# Nanobody variants against rare lipoprotein A

This site on rare lipoprotein A, from Pseudomonadota, poses a mixed chemical problem. Helical phenylalanines sit beside polar strands and charged loops, so a binder must cover greasy surface while compensating the polar groups it takes out of water.

Target sequence: MGLPVSGLASTYSDFFINKMTASGDIYTHAGFTAALLPRERWREVPLGTKLKLTYQGRSVIVKVNDRGAGDGSMARVLDLSRAAYASLTGIPLSAITDKTAGIINLQSIVIVPPNSALGPVSK

Starting nanobody: EVQLVESGGGLVQPGRSLTLSCAASGSNFEYAVMGWYRQAPGKQRELVAAIHGGTTDYADSVKGRFTISRDNAKNSIYLQMNSLRPEDTALYYCARIGRSPYDKNYWGQGTQVTVSS

Predicted complex (target, then binder):
């Protein structure tokens, strides 16, 4: 019995480098982190929860360390750290810019155990 | 829908103070990045101050003189402007700054601040 199980995700802009997240962490593009945007899900996915995300055959484990934002008009589930977005899209982290970043539709979002290693999932 | 309405601008003498206010609509205000930008005639719009969570950022030209604050209960941000100078003359915009490059920023209509003798 998973969460709703898919949804739109984007990534963080350069503006947010070195800014504090809702958990008190400092955002970097290199971390494997996410913001959870829908407020109705925050109780069941507390800060610190790890999620396995899947997009087009690639998976990554991230820590939820931030909360909603973005414009109120976008129906997104997550905003991913740049590294998590890079891992899922297969685009090198260094090649992603604010101008080239897009939105992806995650095929799977699953809570994983707290001791799961962050980052790309090997197959 | 995000809507932003600024108020508090006016004509003041150098060395005086003003407080700008911005009332915001839209969801998740407490987690939004909010800011003040300004644009003088013939110049590009520039960031003056931003607030995100408990973190504030200021343009160098206003550090020590301007203070941004936020009241989540009123969905509002404020800019306290002290020791105003003629160079602070501009149209001041409230902004909601998008987290994602995919998001657009939202802007208010602007409130004019004029500092002159």
């Amino acid at each position: 019995m998973g969460l709703p199980v898919s949804g739109l995700a984007s990534t963080y802009s350069d503006f947010f480098i070195n800014k504090m997240t809702a958990s008190g962490d400092i955002y970097t593009h290199a971390g494997f982190t996410a913001a959870l945007l829908p407020r109705e899900r925050w109780r069941e996915v507390p800060l610190g929860t790890k999620l396995k995300l899947t997009y087009q055959g690639r998976s990554v484990i991230v820590k939820v360390n931030d909360r909603g934002a973005g414009d109120g008009s976008m129906a997104r589930v997550l905003d991913l750290s740049r590294a998590a977005y890079a891992s899922l899209t297969g685009i090198p982290l260094s090649a992603i810019t604010d101008k080239t970043a897009g939105i992806i539709n995650l095929q799977s979002i699953v809570i994983v155990p707290p001791n799961s290693a962050l980052g790309p999932v090997s197959k | 829908e995000v809507q932003l309405v600024e108020s508090g601008g006016g004509l003041v003498q150098p060395g005086r103070s003003l407080t700008l206010s911005c009332a915001a609509s839209g969801s998740n205000f407490e987690y939004a990045v909010m800011g003040w930008y300004r644009q003088a005639p013939g110049k590009q719009r520039e960031l003056v101050a931003a607030i995100h969570g408990g973190t504030t950022d200021y343009a160098d030209s206003v550090k020590g003189r301007f203070t941004i604050s936020r009241d989540n209960a009123k969905n509002s941000i404020y800019l306290q402007m002290n020791s105003l100078r003629p160079e602070d003359t501009a149209l001041y915009y409230c902004a909601r700054i998008g987290r994602s490059p995919y998001d657009k920023n939202y802007w208010g209509q602007g409130t004019q601040v004029t500092v002159s003798s």

All structures and binding effects here are computed, not measured. Numbering is sequential along each chain, with no antibody scheme.

At the start, the binder's CDR3 lies against target residues S10 to S13, while binder V33, H52 and I97 cover target F15 and F16. Each variant is built on the template, the best design so far.

## R to K at position 96, S to G at position 100

The model predicts impaired binding for these CDR3 swaps. In the template, binder S100 hydrogen-bonds to target S10 and the T11 backbone, while binder R96 grazes target A69 to D71. Glycine removes the hydroxyl, but with no reliable pose and two changes, the cause stays open.

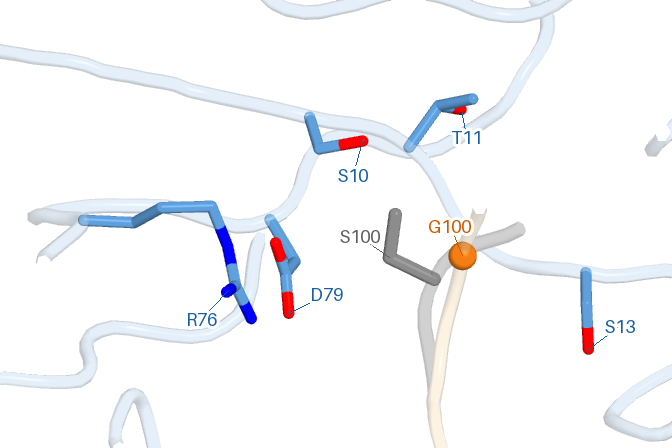
S to G at position 100 near target S10 and T11, with the old side chain gray, the new residue orange and the target blue. Only one of the repeated predictions is pictured each time, with dashes for its possible hydrogen bonds; the description keeps to bonds found in a majority of the models.

## S to T at position 100

Computed against the template, this swap is flat for binding. Threonine keeps the hydrogen bond to target S10 and trades the backbone bond for packing against target S10, T11 and D79. An extra methyl apparently fits, but the template keeps serine.

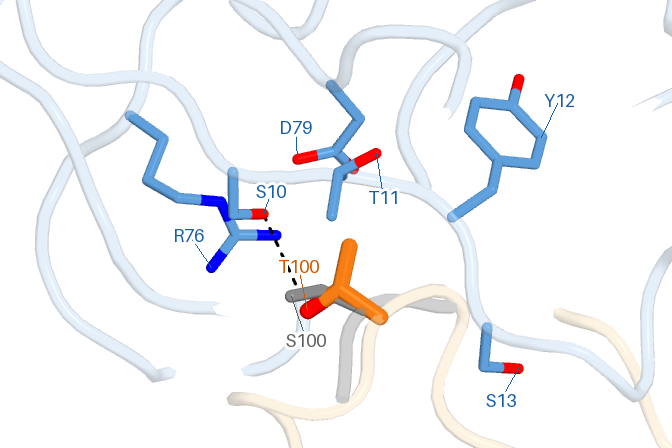
S to T at position 100, beside target S10, T11 and D79.

## V to P at position 33, S to D at position 100

With these swaps, the binder is expected to hold the target more weakly. No trustworthy pose emerges. Aspartate could be repelled by target D79, and proline could distort CDR1 where valine rests on target F16.

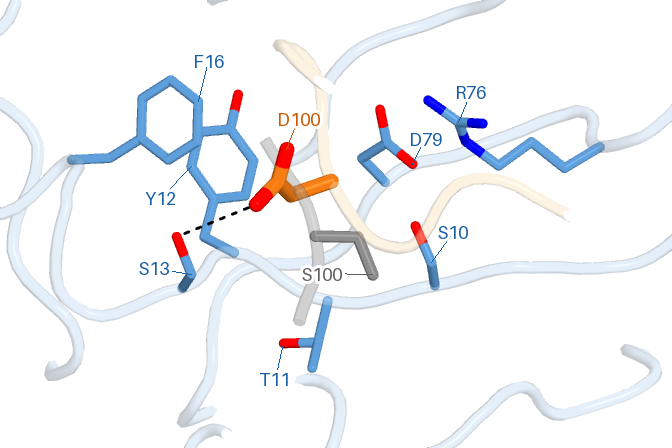
S to D at position 100, with target S10, R76 and D79.

## Y to V at position 31

In the model, this swap seems to leave complex formation unaffected. The CDR1 tyrosine lies against target A22, W42 and R67; valine keeps W42 and picks up A69. The ring appears dispensable, though the swap is not carried forward.

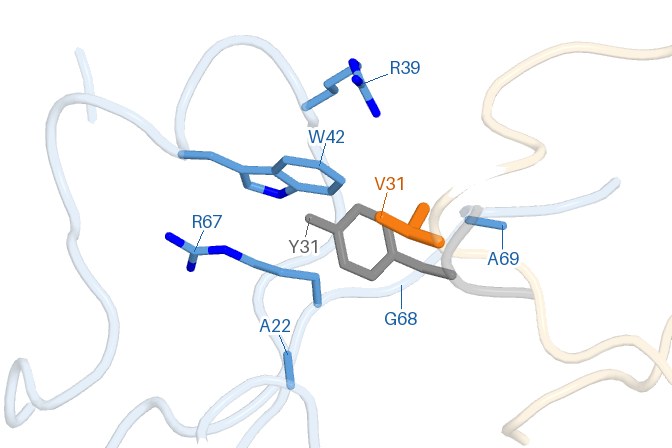
Y to V at position 31, among target A22, W42, R67 and A69.

## S to Y at position 100, P to L at position 101

Predicted binding is impaired for this pair. Binder P101 sits against target T11, S13 and D98 in the template, but the variant cannot be placed with confidence. Either larger side chain might crowd CDR3 away from the target strand.

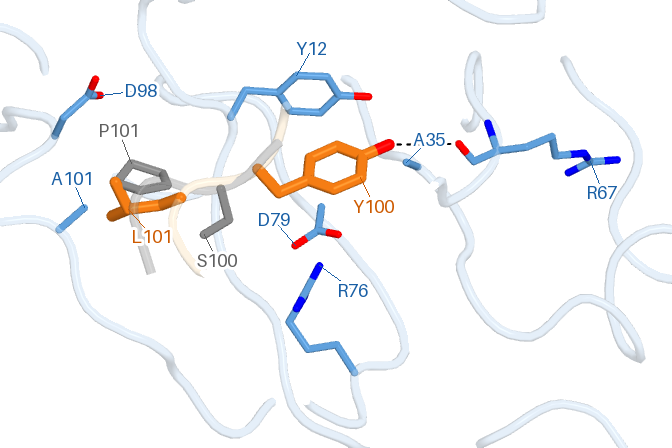
S to Y at position 100 and P to L at position 101, with target Y12, D79 and D98.

## T to V at position 55, Y to R at position 102

The computed outcome is level with the template, which stays. In CDR2, valine packs against target M20, which threonine only brushes. In CDR3, arginine keeps tyrosine's contact with target I103, loses target G102 and hydrogen-bonds to the target A101 backbone, perhaps an even exchange.

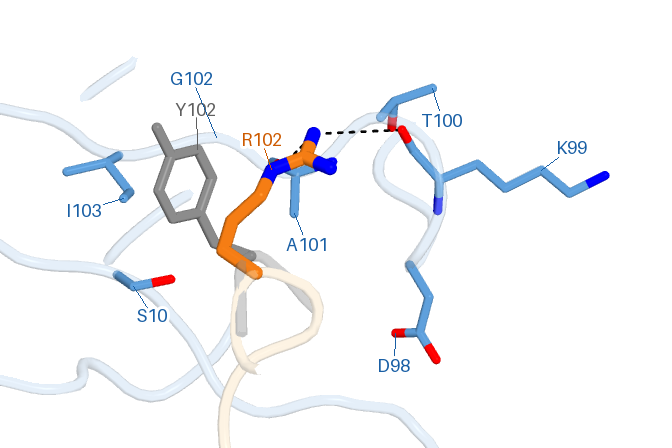
Y to R at position 102, near target A101, G102 and I103.

## Y to T at position 31, Y to W at position 102

Carrying these swaps, the binder forms a weaker predicted interaction than the template. There is no dependable pose to inspect. Tryptophan may be too bulky against target G102 and I103, or threonine too polar beside target W42, where valine is tolerated.

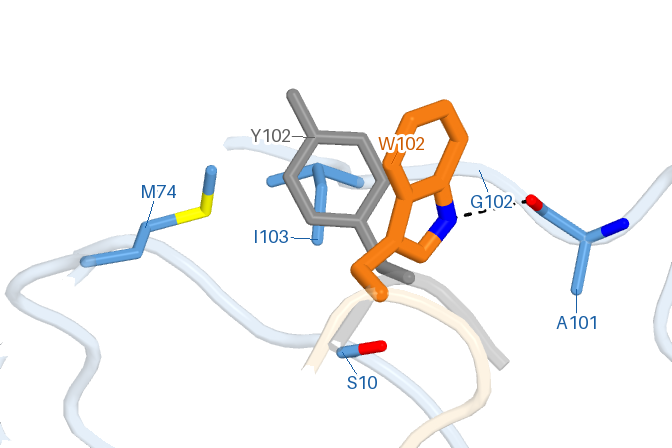
Y to W at position 102, near target S10, G102 and I103.

## P to L at position 101

On its own, this swap seems to disfavor the modelled complex. Its geometry is uncertain, but leucine could suffice to explain the earlier loss alongside binder Y100. Proline probably holds CDR3 in shape while fitting compactly against target T11, S13 and D98.

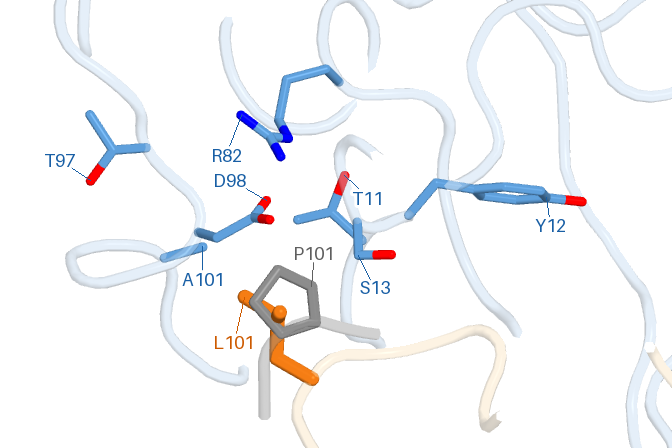
P to L at position 101, with target T11, S13 and D98.

## P to W at position 101

The model reports impaired binding for tryptophan too. Again it finds no convincing pose. Both an aliphatic and an aromatic replacement lose, suggesting that proline's size or rigidity matters more than added hydrophobic surface.

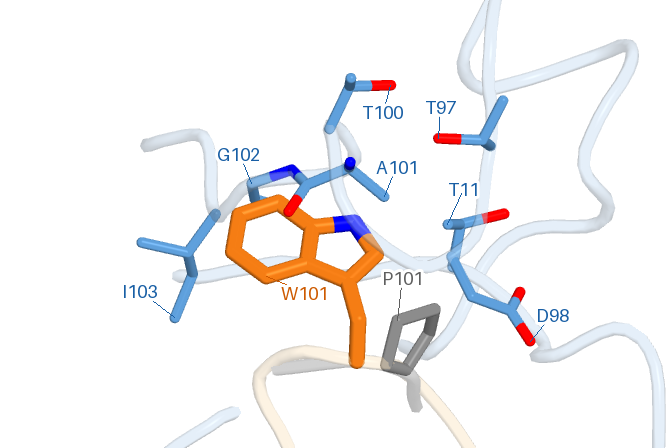
P to W at position 101, laid onto the earlier design's pose beside target T11, D98 and A101.

## T to N at position 55, Y to I at position 102

Computed against the template, this pair is positive for binding. Where threonine scarcely reaches target M20, asparagine packs against it and hydrogen-bonds to its backbone. Isoleucine retains target G102 and I103 and adds target S10, perhaps because a branched chain fits more closely than a flat ring. Either could contribute, and both enter the template.

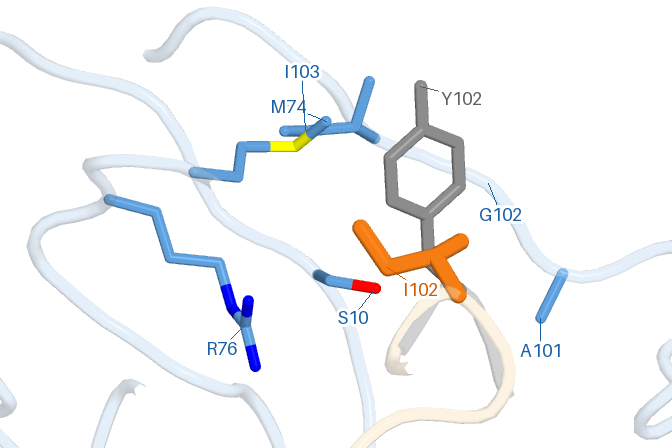
Y to I at position 102, among target S10, G102 and I103.

## A to S at position 32

With this CDR1 swap, the predicted interaction matches the template's. Both residues merely skim target A69, so the hydroxyl finds no evident partner. Elsewhere, binder R96 exchanges a hydrogen bond to the target G70 backbone for a salt bridge with target D71. Alanine stays.

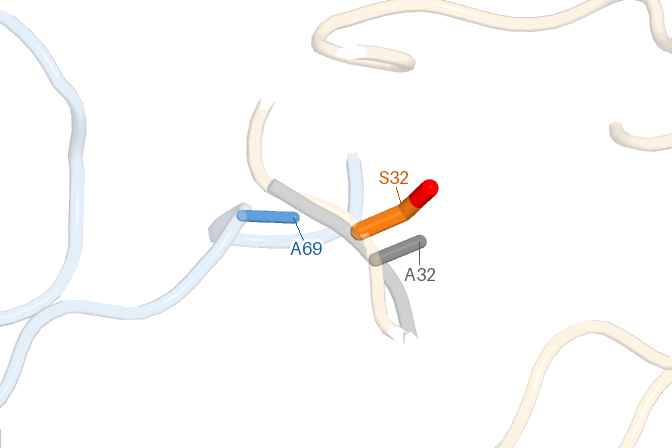
A to S at position 32, beside target A69.

## N to S at position 55, I to Y at position 102

These swaps appear to disfavor complex formation in the model. Serine loses the backbone bond and most of the contact with target M20. Tyrosine touches target M74 and I103 but gives up target S10 and G102. Both changes remove recently gained contacts, which plausibly explains the decline.

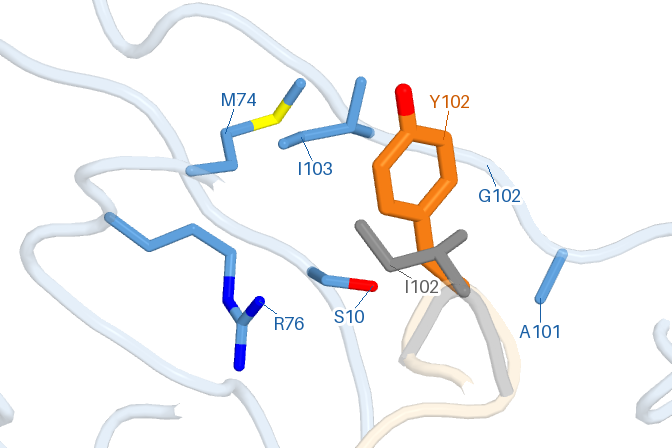
I to Y at position 102, with target S10, M74 and I103.

## S to N at position 27, N to S at position 55

The prediction for this pair is unaltered binding, and the template stands. Binder position 27 remains peripheral, serine again loses its hold on target M20, and binder R96 gains a salt bridge with target D71. This hints that tyrosine drives the preceding loss, although compensation here cannot be excluded.

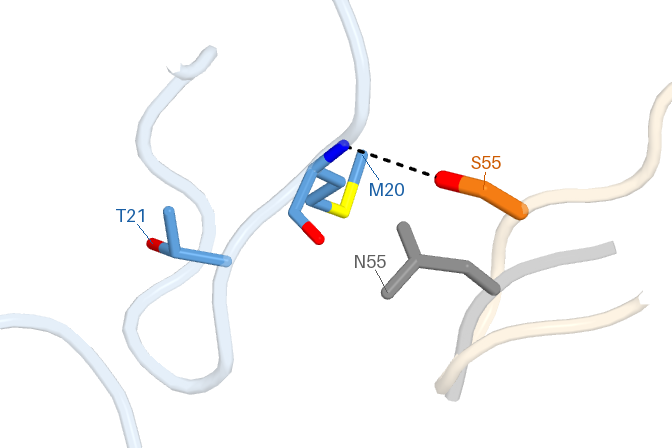
N to S at position 55, beside target M20 and T21.

## E to D at position 30, S to I at position 100

The computed outcome of these swaps is negative for binding. Aspartate preserves the CDR1 salt bridge with target R39. Isoleucine packs against target S10, T11, R76 and D79 without serine's hydrogen bonds, and binder I102 loses target S10 and G102. Covering polar groups with hydrocarbon is the likelier cause, though it is not isolated.

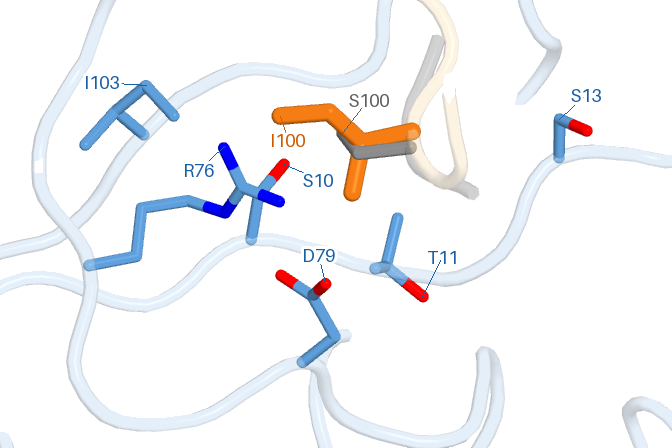
S to I at position 100, among target S10, T11, R76 and D79.

## Y to W at position 31, R to K at position 99

With both swaps, the binder is expected to match the template, which stays. Tryptophan keeps target W42 and trades A69 for A22 and R67. Lysine retains arginine's packing against target Y12 and F16 and its main-chain bond with S13. It loses target A35, R67 and D79, but a salt bridge with target D66 may compensate.

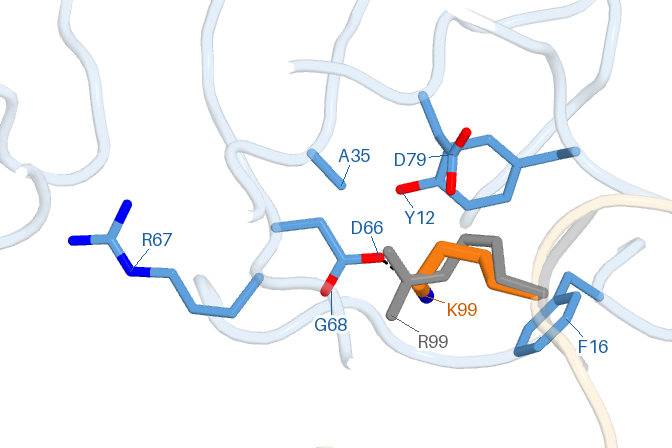
R to K at position 99, with target Y12, F16, D66 and D79.

## R to G at position 99

This swap seems to leave the modelled complex about as favorable as before. Arginine's side-chain contacts all vanish, leaving the main-chain bond with target S13. New contacts elsewhere, including binder V2 and Y106 on target D71, may offset this, but the contacts do not fully explain such tolerance. Arginine is retained.

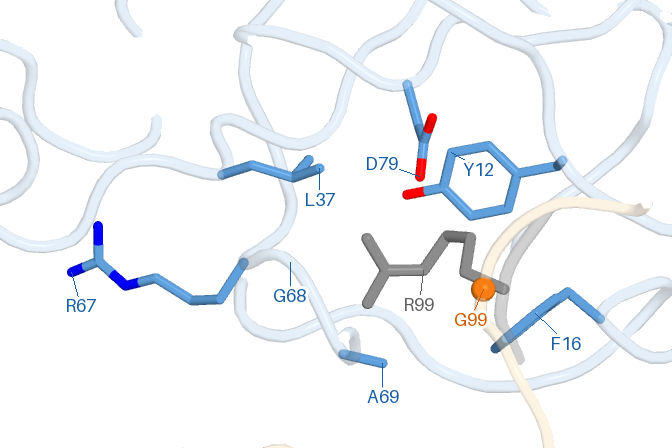
R to G at position 99, with target Y12, F16, R67 and D79.

## N to M at position 55

The model returns essentially unchanged binding for methionine. It gives up the bond to the target M20 backbone and lies along target K19 and M20, so packing may substitute for a polar contact. The template keeps asparagine.

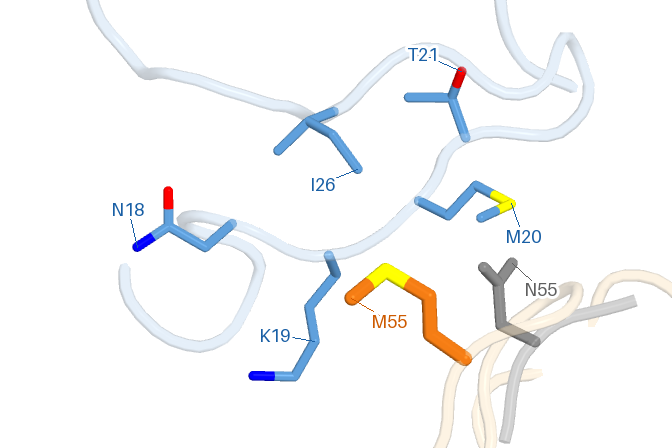
N to M at position 55, beside target K19 and M20.

## D to Y at position 57, G to A at position 98

Against the template, this pair computes as positive for binding, and both swaps carry forward. In CDR2, tyrosine rests on target K19 as aspartate does, perhaps offering the lysine's methylenes a broader surface. Alanine, like glycine, hardly touches target S13 and F16, but may stiffen CDR3. Binder framework L47 gains contact with target F15, while binder N55 loses its bond to the target M20 backbone. Neither swap can be credited alone.

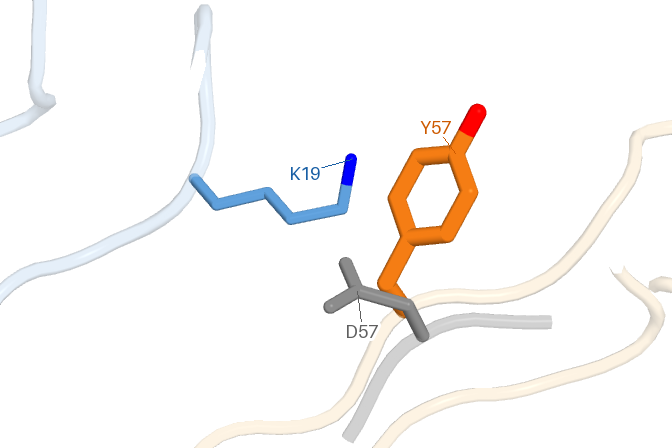
D to Y at position 57, beside target K19.

## H to N at position 52

Carrying this swap, the binder forms a far stronger predicted interaction and becomes the template. The CDR2 histidine only grazes target M20, D66 and R67, whereas asparagine hydrogen-bonds to the M20 backbone and to D66. Binder N55 also gains a bond to the target A22 backbone. The smaller amide, both donor and acceptor, probably suits polar groups that the ring leaves unsatisfied.

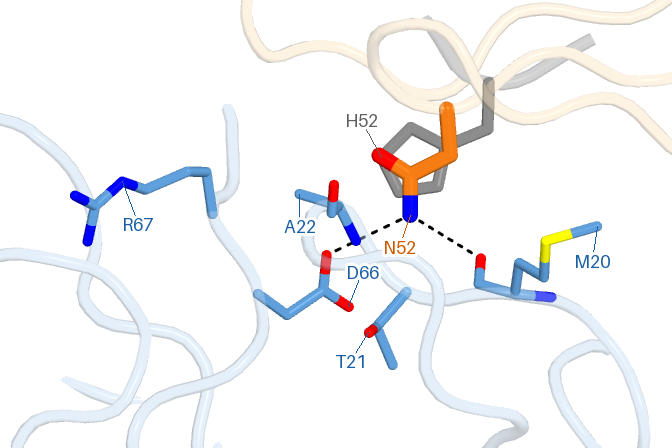
H to N at position 52, among target M20, A22 and D66.

## The design with N52, N55, Y57, A98 and I102

This last variant is the best overall, with predicted binding far better than the start's and a confidently modelled interface.

Final sequence: EVQLVESGGGLVQPGRSLTLSCAASGSNFEYAVMGWYRQAPGKQRELVAAINGGNTYYADSVKGRFTISRDNAKNSIYLQMNSLRPEDTALYYCARIARSPIDKNYWGQGTQVTVSS

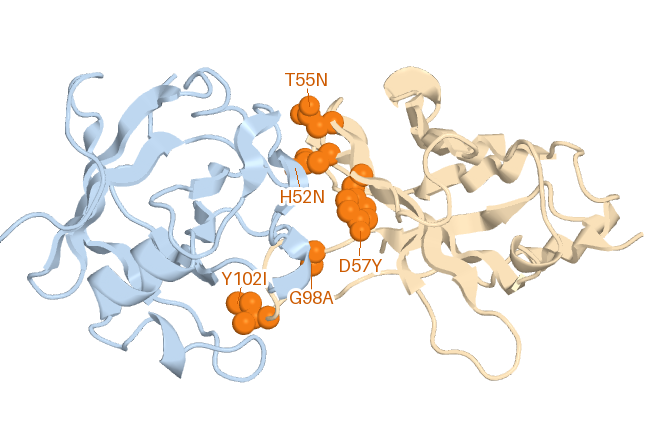
The final complex, with the target pale blue, the binder pale orange and side chains that differ from the start as orange spheres.

## What this target wants

In CDR2, the predictions most clearly favor a compact amide at binder position 52, bridging the target M20 backbone and D66. Binder N55 bonds to nearby target backbone but appears more replaceable. Binder Y57, against target K19, is favored together with A98, while binder V33, L47 and I97 provide nonpolar cover for target F15 and F16.

In the binder's CDR3, they favor a small hydroxyl side chain at 100, proline at 101 and probably isoleucine at 102, with D103 paired to target R76. Binder R99 makes extensive contacts yet tolerates glycine, and position 31 needs no ring. They argue against bulky replacements at 101 and, less certainly because those swaps come in pairs, against aromatics at 102 or glycine, acidic or large residues at 100.